User: The target is toxin YoeB from Candidatus Uhrbacteria.

Target sequence: MPVTIWYAPEFKRDYKKLPDEVKEALKARGLLFQGHPFHPLLKTHKLAGALDGVFAFTVDFRHRVLFRFMGKDVVMLLRVGDHSVYRRR

Starting nanobody, numbered sequentially along the chain: QVQLQESGGGLVQPGGSLRLSCAASGFTIGTYAMYWVRQAPEKGLEWVSTINEGGDDTWYKDSVKGRFTVSRDNAKNTLYLQMNSLKPEDAAQYYCAKIKGKTFNLLGSNEDLVYRGQGTQVTVSS

The predicted pose of the binder on its target:
């Protein structure tokens, strides 16, 4: 159930651009995600189409994290941002 | 002490093949999921493939799926990566890796998450 988290370079760049309040929300949601990736508050779901194999979870009302599995209990965080995150790869 | 020794790298033409090996000592790989990661110049450490403890489940980065095959021989304490149809973008220093443990650190680096060896260089050129 708990996961180890890797970071794509794009995720680190996305994170640095976030407003401070979104960064704090992400820290809290990241801890929840690490322990329970499919916790109902995260609204974790699989994406389709060009993002097949990618999942998303919710940071706050407007922001999402995209991620993929690297193994049974290891994930890579790919991107974070508002709705435009679905178009940025 | 965990020690990992990668070998089998070299220079190949696009479309060529290489087989990487990873000899482990100081621990028994059969009790751990094992990883291949790589690092190209000016890039961070990039995940390539994962194999579970028994070898019956494998995971691949999308860009290598169908070209690379990870395998293990637990009796020899050895991990392998068969690389076929190599492309210039596959050129990198390749490492086998073991996860150190579960941590959460948004400000940390991926290098802090793994034990790895010194690596073996894969060069792809026309």
């Amino acid at each position: 159930m708990p996961v180890t988290i890797w970071y794509a370079p794009e995720f680190k760049r996305d994170y640095k651009k976030l407003p401070d309040e979104v960064k704090e929300a992400l820290k809290a949601r990241g801890l929840l995600f690490q322990g329970h990736p499919f916790h109902p508050l995260l609204k974790t779901h699989k994406l389709a189409g060009a993002l097949d194999g990618v999942f998303a979870f919710t940071v706050d009302f407007r922001h999402r994290v995209l991620f993929r599995f690297m193994g049974k209990d290891v994930v890579m965080l790919l991107r974070v941002g508002d709705h435009s995150v679905y178009r940025r790869r | 002490q965990v020690q990992l020794q990668e070998s089998g790298g070299g220079l190949v033409q696009p479309g060529g093949s290489l087989r990487l090996s990873c000899a482990a000592s100081g621990f028994t790989i059969g009790t751990y999921a094992m990883y291949w990661v790589r690092q190209a110049p000016e890039k961070g450490l990039e995940w390539v493939s994962t194999i579970n403890e028994g070898g019956d489940d494998t995971w691949y980065k999308d860009s290598v799926k169908g070209r690379f095959t990870v395998s293990r021989d637990n009796a020899k304490n050895t991990l392998y990566l068969q690389m076929n149809s190599l492309k210039p973008e596959d050129a990198a220093q390749y490492y086998c890796a073991k996860i150190k443990g579960k941590t959460f650190n948004l400000l940390g680096s991926n290098e802090d998450l793994v034990y790895r060896g010194q690596g073996t260089q894969v060069t792809v050129s026309s």

All structures here, and all verdicts on whether binding rises, falls or holds, are computed rather than measured.

The first step is W59R, in the binder's CDR2. The starting design has no reliable pose to show what Trp59 touches. How does W59R look for binding?

Expert: Poor; predicted binding deteriorates. The variant cannot be placed reliably either, so contacts offer no explanation. The starting design remains the parent sequence.

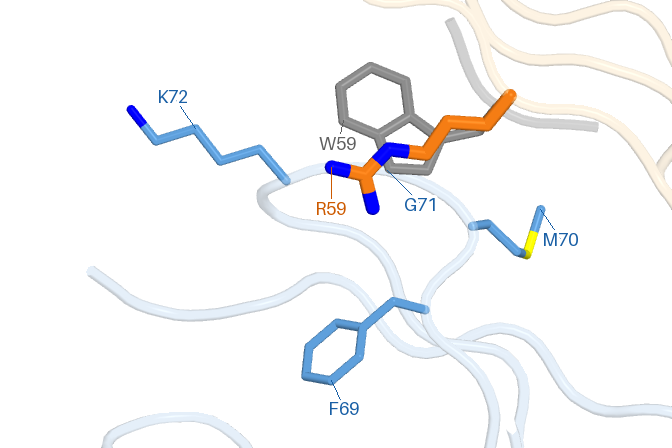
W59R, with the old side chain gray, the new one orange, and target Phe69, Met70, Gly71 and Lys72 blue. The close-ups each come from a single predicted structure, whose polar contacts are dashed; the discussion ignores those that don't recur across predictions.

User: N110D alters a CDR3 residue whose contacts are likewise unknown. Is this variant a stronger binder than the parent sequence, or a weaker one?

Expert: A weaker one, by prediction. There is still no trustworthy pose to suggest why, and the change is dropped.

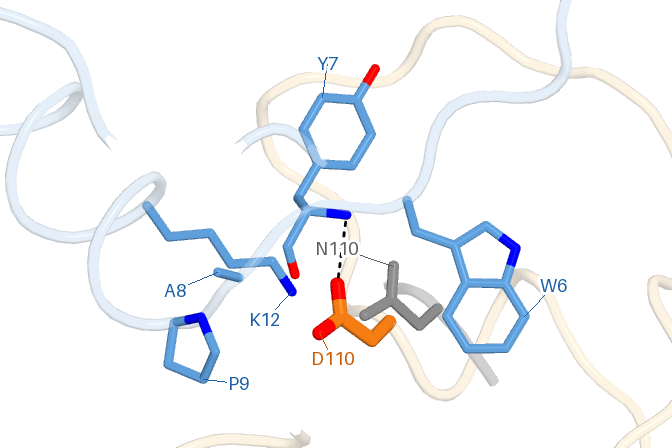
N110D, shown with target Trp6, Tyr7, Ala8, Pro9 and Lys12.

User: Leu107, also in CDR3, has no assignable contacts either. Would swapping the parent sequence for the L107N variant improve our hit?

Expert: Yes, a large predicted improvement, and L107N is carried forward. The binder now has a credible pose, although Asn107 only grazes target Lys12. That contact hardly explains the gain; perhaps a polar side chain suits an exposed position or favors a better loop shape.

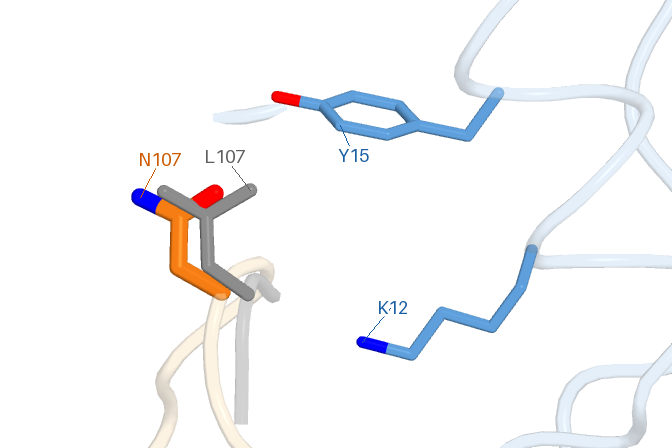
L107N, shown with target Lys12 and Tyr15.

User: In this pose, binder Asn110 rests on target Trp6 and hydrogen-bonds to the backbone of target Tyr7. How does N110M fare against the parent sequence?

Expert: It fares far worse in the predictions, and the pose becomes uncertain. Methionine lacks the amide that makes that hydrogen bond, which probably helps anchor CDR3. Asn110 stays.

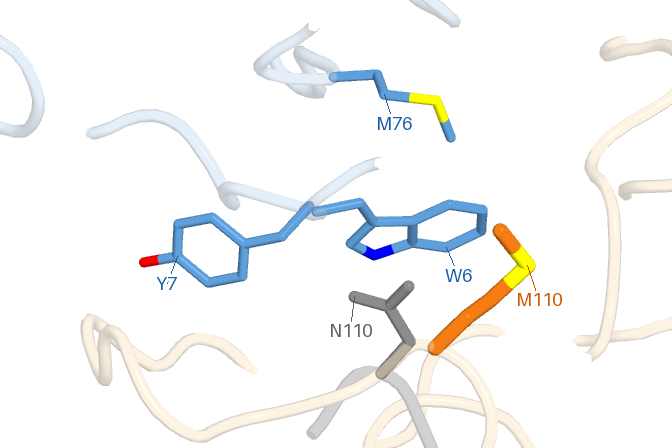
N110M, shown with target Trp6, Tyr7 and Met76.

User: Asn105 in CDR3 hydrogen-bonds through its own backbone to target Tyr7. Does N105A make the association less stable?

Expert: Yes, the modelled association becomes much less stable, so Asn105 is kept. Ala105 only brushes target Tyr7. Since alanine has the same backbone groups, the asparagine side chain may matter indirectly, by shaping the loop.

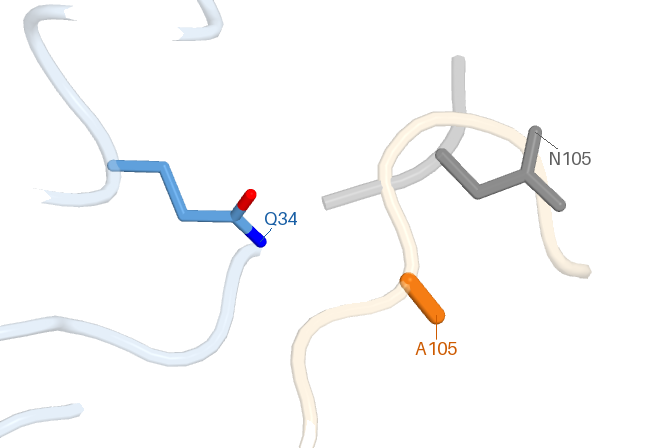
N105A, with the old binder laid onto the new pose and target Gln34 drawn.

User: In CDR3, Thr103 lightly touches target Gln34, while Phe104 lies against target Ile5 and the helix residues Lys27, Gly30, Leu31 and Gln34. Does T103H+F104W confer improved recognition?

Expert: No, predicted recognition worsens, and neither change is kept. His103 makes faint contact with target Thr4, Ile5 and Gln34, and Trp104 retains the old partners except Lys27. The larger ring may fit less well between strand and helix, but either change could be responsible.

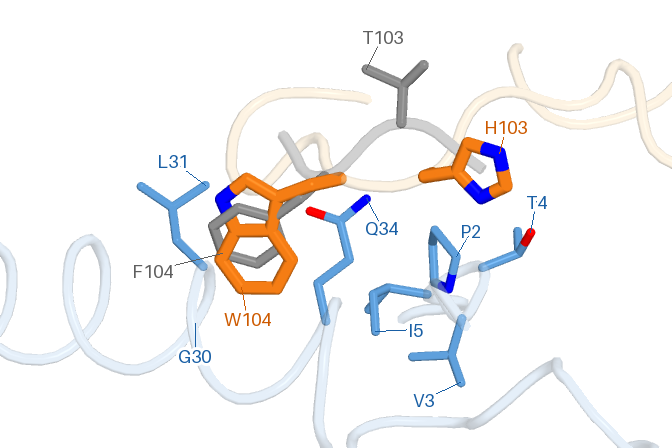
T103H+F104W, shown with target residues including Thr4, Ile5, Gly30, Leu31 and Gln34.

User: Leu106 in CDR3 nestles among target Tyr7, Phe11, Tyr15, Leu26 and Lys27, and its backbone bonds to Lys12. Binder Asn105 has its backbone bond to target Tyr7. How does N105A+L106I look for binding?

Expert: Poor; computed binding deteriorates sharply, and the parent sequence stands. Ala105 keeps its backbone bond here, but Ile106 loses target Lys27 and the bond to Lys12. Branching close to the backbone may suit this hydrophobic patch less, though N105A already does great harm alone.

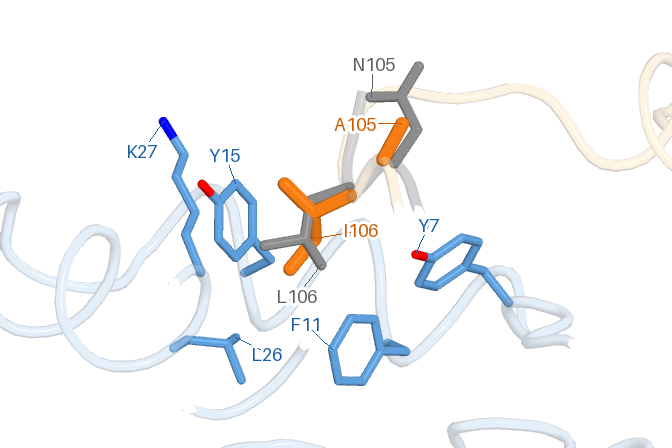
N105A+L106I, shown with target Tyr7, Phe11, Tyr15, Leu26 and Lys27.

User: Leu113 in CDR3 sits against Thr4 and Trp6 on a target strand. Is the L113Y variant a stronger or a weaker binder than the parent sequence?

Expert: It is predicted to be weaker, so leucine stays. Tyr113 finds no lasting target contact, and new packing of binder Ile99 against target Trp6 does not compensate. The long, rigid ring probably cannot settle where leucine does.

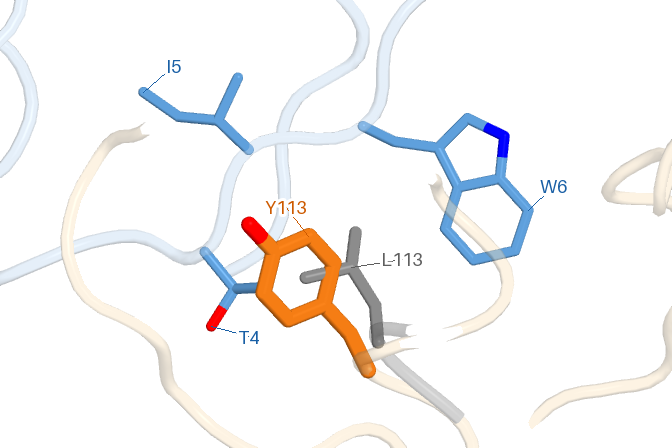
L113Y, shown with target Thr4, Ile5 and Trp6.

User: Binder Trp59 covers the target loop of Met70, Gly71 and Lys72, while binder Asn110 engages target Trp6 and Tyr7. Would moving to W59Y+N110F improve our hit?

Expert: No, it is a major predicted setback and is discarded. No dependable pose emerges. Losing the Asn110 hydrogen bond is a plausible cause, as with N110M, and the effect of Tyr59 cannot be separated.

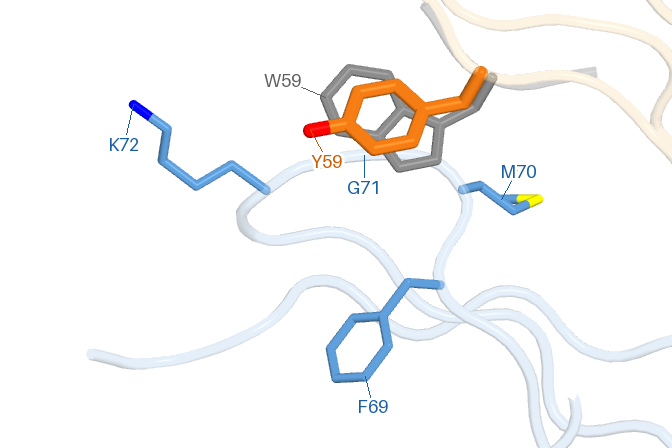
The W59Y change, shown with target Phe69, Met70, Gly71 and Lys72.

User: W59F+N110Y replaces the same two residues, with the same original contacts. How does it fare against the parent sequence?

Expert: Far worse, by computation, so it is set aside. The placement is again uncertain. Tyrosine can hydrogen-bond, but its hydroxyl probably lies too far out to replace the short amide of asparagine. Phe59 may also contribute.

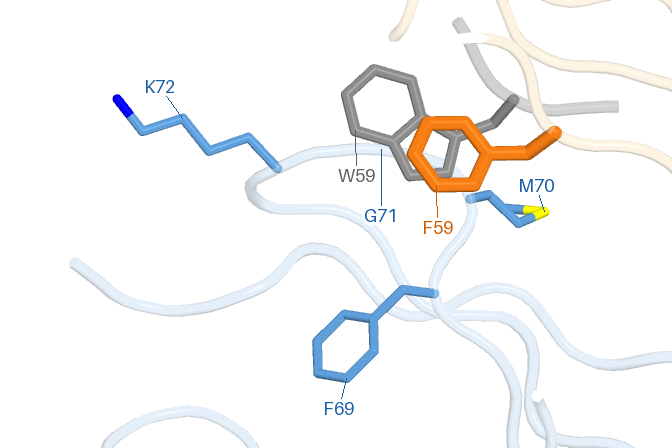
The W59F change, shown with target Phe69, Met70, Gly71 and Lys72.

User: W59S alone replaces the binder ring lying over target Met70, Gly71 and Lys72. Does it make the association less stable?

Expert: Yes, the association is expected to be less stable, and Trp59 remains. Ser59 hydrogen-bonds to the backbone of target Met70, but the packing disappears, as does the bond from the backbone of binder Tyr60 to target Arg68. A small polar contact apparently cannot replace a broad aromatic face.

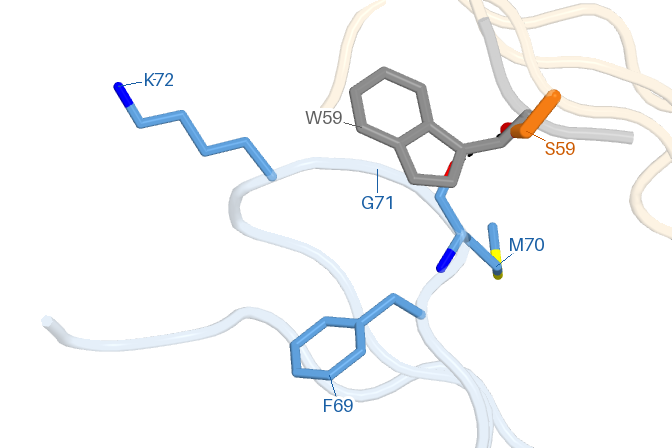
W59S, shown with target Phe69, Met70, Gly71 and Lys72.

User: Thr31 in CDR1 has no consistent target contact. Lys102 in CDR3 leans on target Thr4, forms a salt bridge with Asp73 and bonds through its backbone to Gln34. Does T31S+K102A confer improved recognition?

Expert: Yes, predicted recognition improves, and both changes join the parent sequence. Ser31 still does not engage the target, Ala102 keeps only the backbone bond, and binder Phe104 gains packing against target Tyr7. The salt bridge thus seems dispensable. A smaller residue may let the loop settle better, although neither change is tested alone.

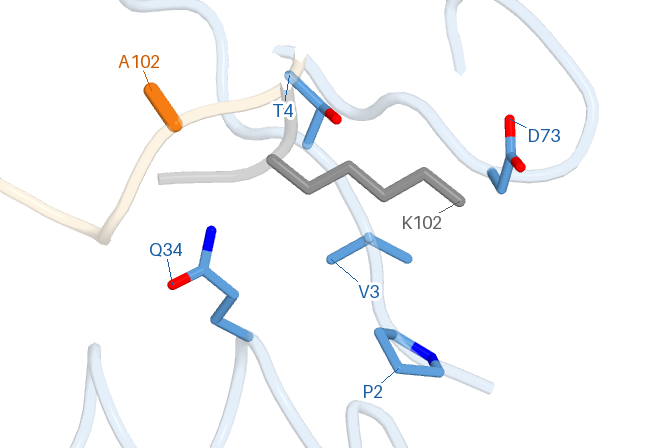
The K102A change, shown with target Pro2, Val3, Thr4, Gln34 and Asp73.

User: Binder Asn110 still contacts target Trp6 and the backbone of Tyr7. How does N110D look for binding in this parent sequence?

Expert: Poor; predicted binding deteriorates greatly, no reliable pose remains, and the change is rejected. Aspartate is nearly the same shape as asparagine, but its side chain is charged and cannot donate a hydrogen bond. This suggests the site needs the neutral amide as well as the size.

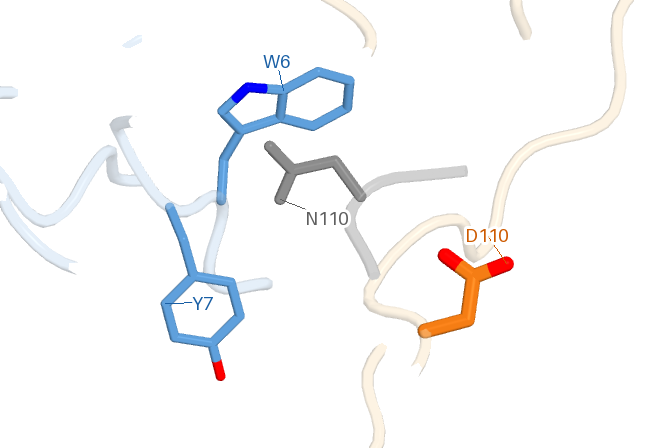
N110D, with the variant laid onto the earlier design's pose and target Trp6 and Tyr7 drawn.

User: Gly101 in CDR3 just skims target Thr4. Which better describes the G101K variant, stronger than the parent sequence or weaker?

Expert: Stronger, as modelled, and G101K is carried forward. Lys101 also only skims Thr4, but binder Ile99 now presses against target Trp6 and Val74. The benefit looks indirect: replacing flexible glycine may steady the loop and position Ile99.

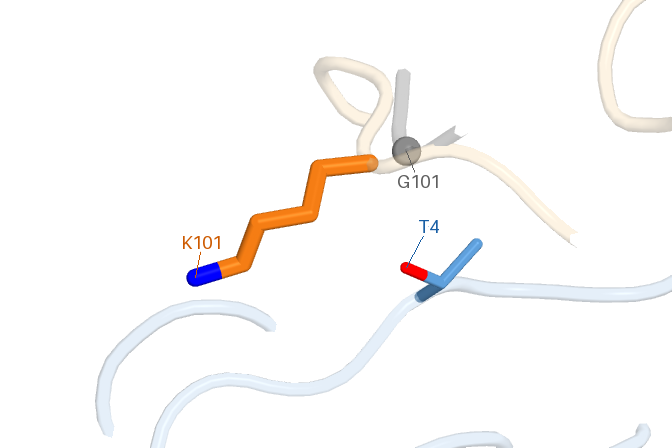
G101K, shown with target Thr4.

User: Thr50 in CDR2 lies against target Met70 and hydrogen-bonds to its backbone. Would swapping in T50D improve our hit?

Expert: No, it is a large predicted setback, so Thr50 stays. Asp50 still touches Met70 and gains a salt bridge with target Arg68, but loses the hydrogen bond. Nearby, binder Tyr35 shifts from target Val74 to Met70, binder Leu45 loses target Trp6, and binder Trp47 loses Met70. Burying a charge in this largely hydrophobic patch probably costs more than the salt bridge returns.

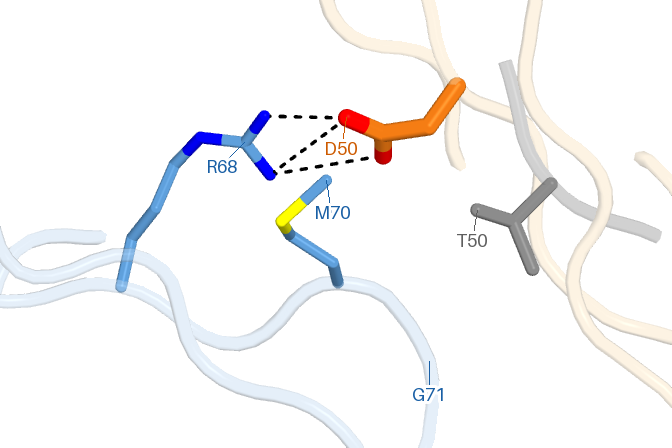
T50D, shown with target Arg68, Met70 and Gly71.

User: Binder Ala102 and Asn105 bond through their backbones to target Gln34 and Tyr7, respectively. Does A102N+N105L make the association less stable?

Expert: Yes, computed stability falls, and the pair is dropped. Both backbone bonds survive, and Asn102 adds packing on target Thr4 and hydrogen bonds to Gln34 and the Ile5 backbone. However, binder Ile99 loses target Thr4 and Val74, and binder Phe104 loses target Lys27. The lost packing may outweigh the new bonds, with either change the possible cause.

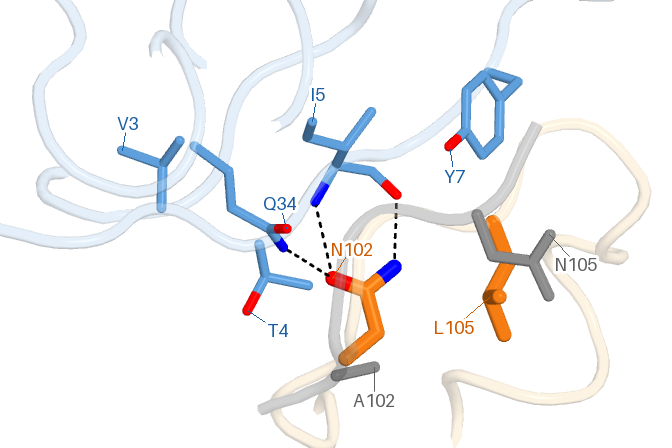
A102N+N105L, shown with target Val3, Thr4, Ile5, Tyr7 and Gln34.

User: Binder Thr50 holds target Met70, while binder Leu106 sits among target Phe11, Tyr15, Leu26 and Lys27, with a backbone bond to Lys12. Does T50W+L106Q confer improved recognition?

Expert: No, predicted recognition worsens severely, and the parent sequence is retained. Without a credible pose, contacts cannot explain it. Tryptophan may crowd Met70, and glutamine may be too polar for the leucine's site, but their effects are not isolated.

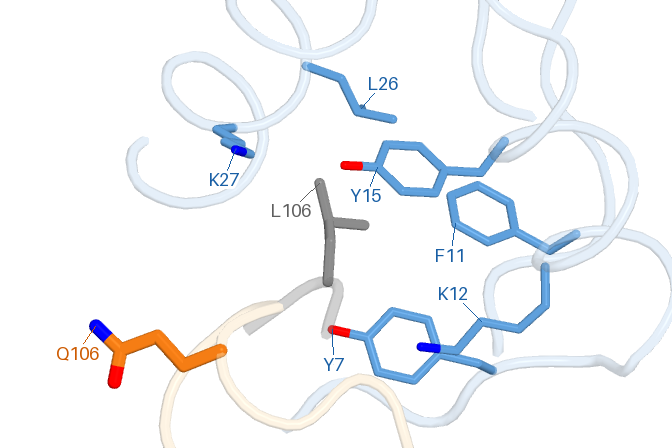
The L106Q change, with the variant laid onto the earlier design's pose, beside target Tyr7, Phe11, Lys12, Tyr15, Leu26 and Lys27.

User: Which design comes out best overall?

Expert: The one carrying T31S+G101K+K102A+L107N. It is predicted to bind far better than the start, with a confidently modelled interface.

Its sequence: QVQLQESGGGLVQPGGSLRLSCAASGFTIGSYAMYWVRQAPEKGLEWVSTINEGGDDTWYKDSVKGRFTVSRDNAKNTLYLQMNSLKPEDAAQYYCAKIKKATFNLNGSNEDLVYRGQGTQVTVSS

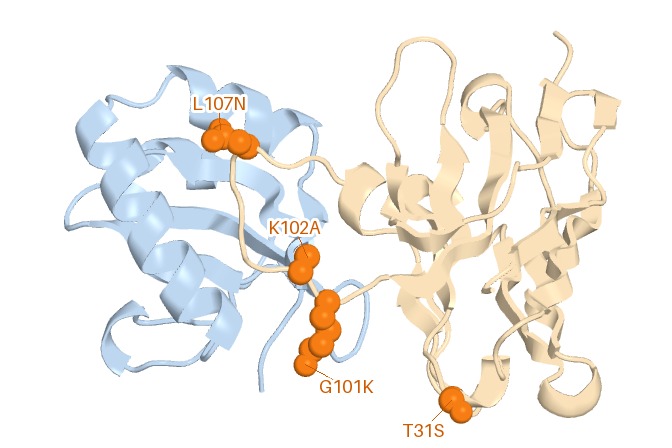
The whole final complex, with the target pale blue, the binder pale orange and side chains that differ from the start as orange spheres.

User: What does this target want from a binder?

Expert: The predictions favor hydrophobic packing secured by hydrogen bonds involving the backbone. In CDR3, that means Phe104 between target Ile5 and the helix from Lys27 to Gln34, Leu106 against target Phe11, Tyr15 and Leu26, and aliphatic Ile99, Leu113 and Val114 around target Trp6. Asparagine is preferred at binder position 110, where it bonds to the target's Tyr7 backbone, and at 105, where it may shape the loop.

Around target Met70, they favor small, neutral Thr50 and broad, aromatic Trp59 on the binder. Framework Trp47 adds packing, and binder Tyr60 and Asp62 engage target Arg68, though these three are never varied. At the binder's lightly contacting positions, asparagine is favored over leucine at 107 and lysine over glycine at 101, while Ala102 is supported only together with Ser31.

The predictions argue against aspartate at binder position 50, serine at 59, alanine at 105, tyrosine at 113 and every tested replacement of Asn110. Changes at 104 and 106 also lose, though only tried in pairs. Above all, they disfavor gaining a salt bridge or hydrogen bond at the expense of the surrounding packing.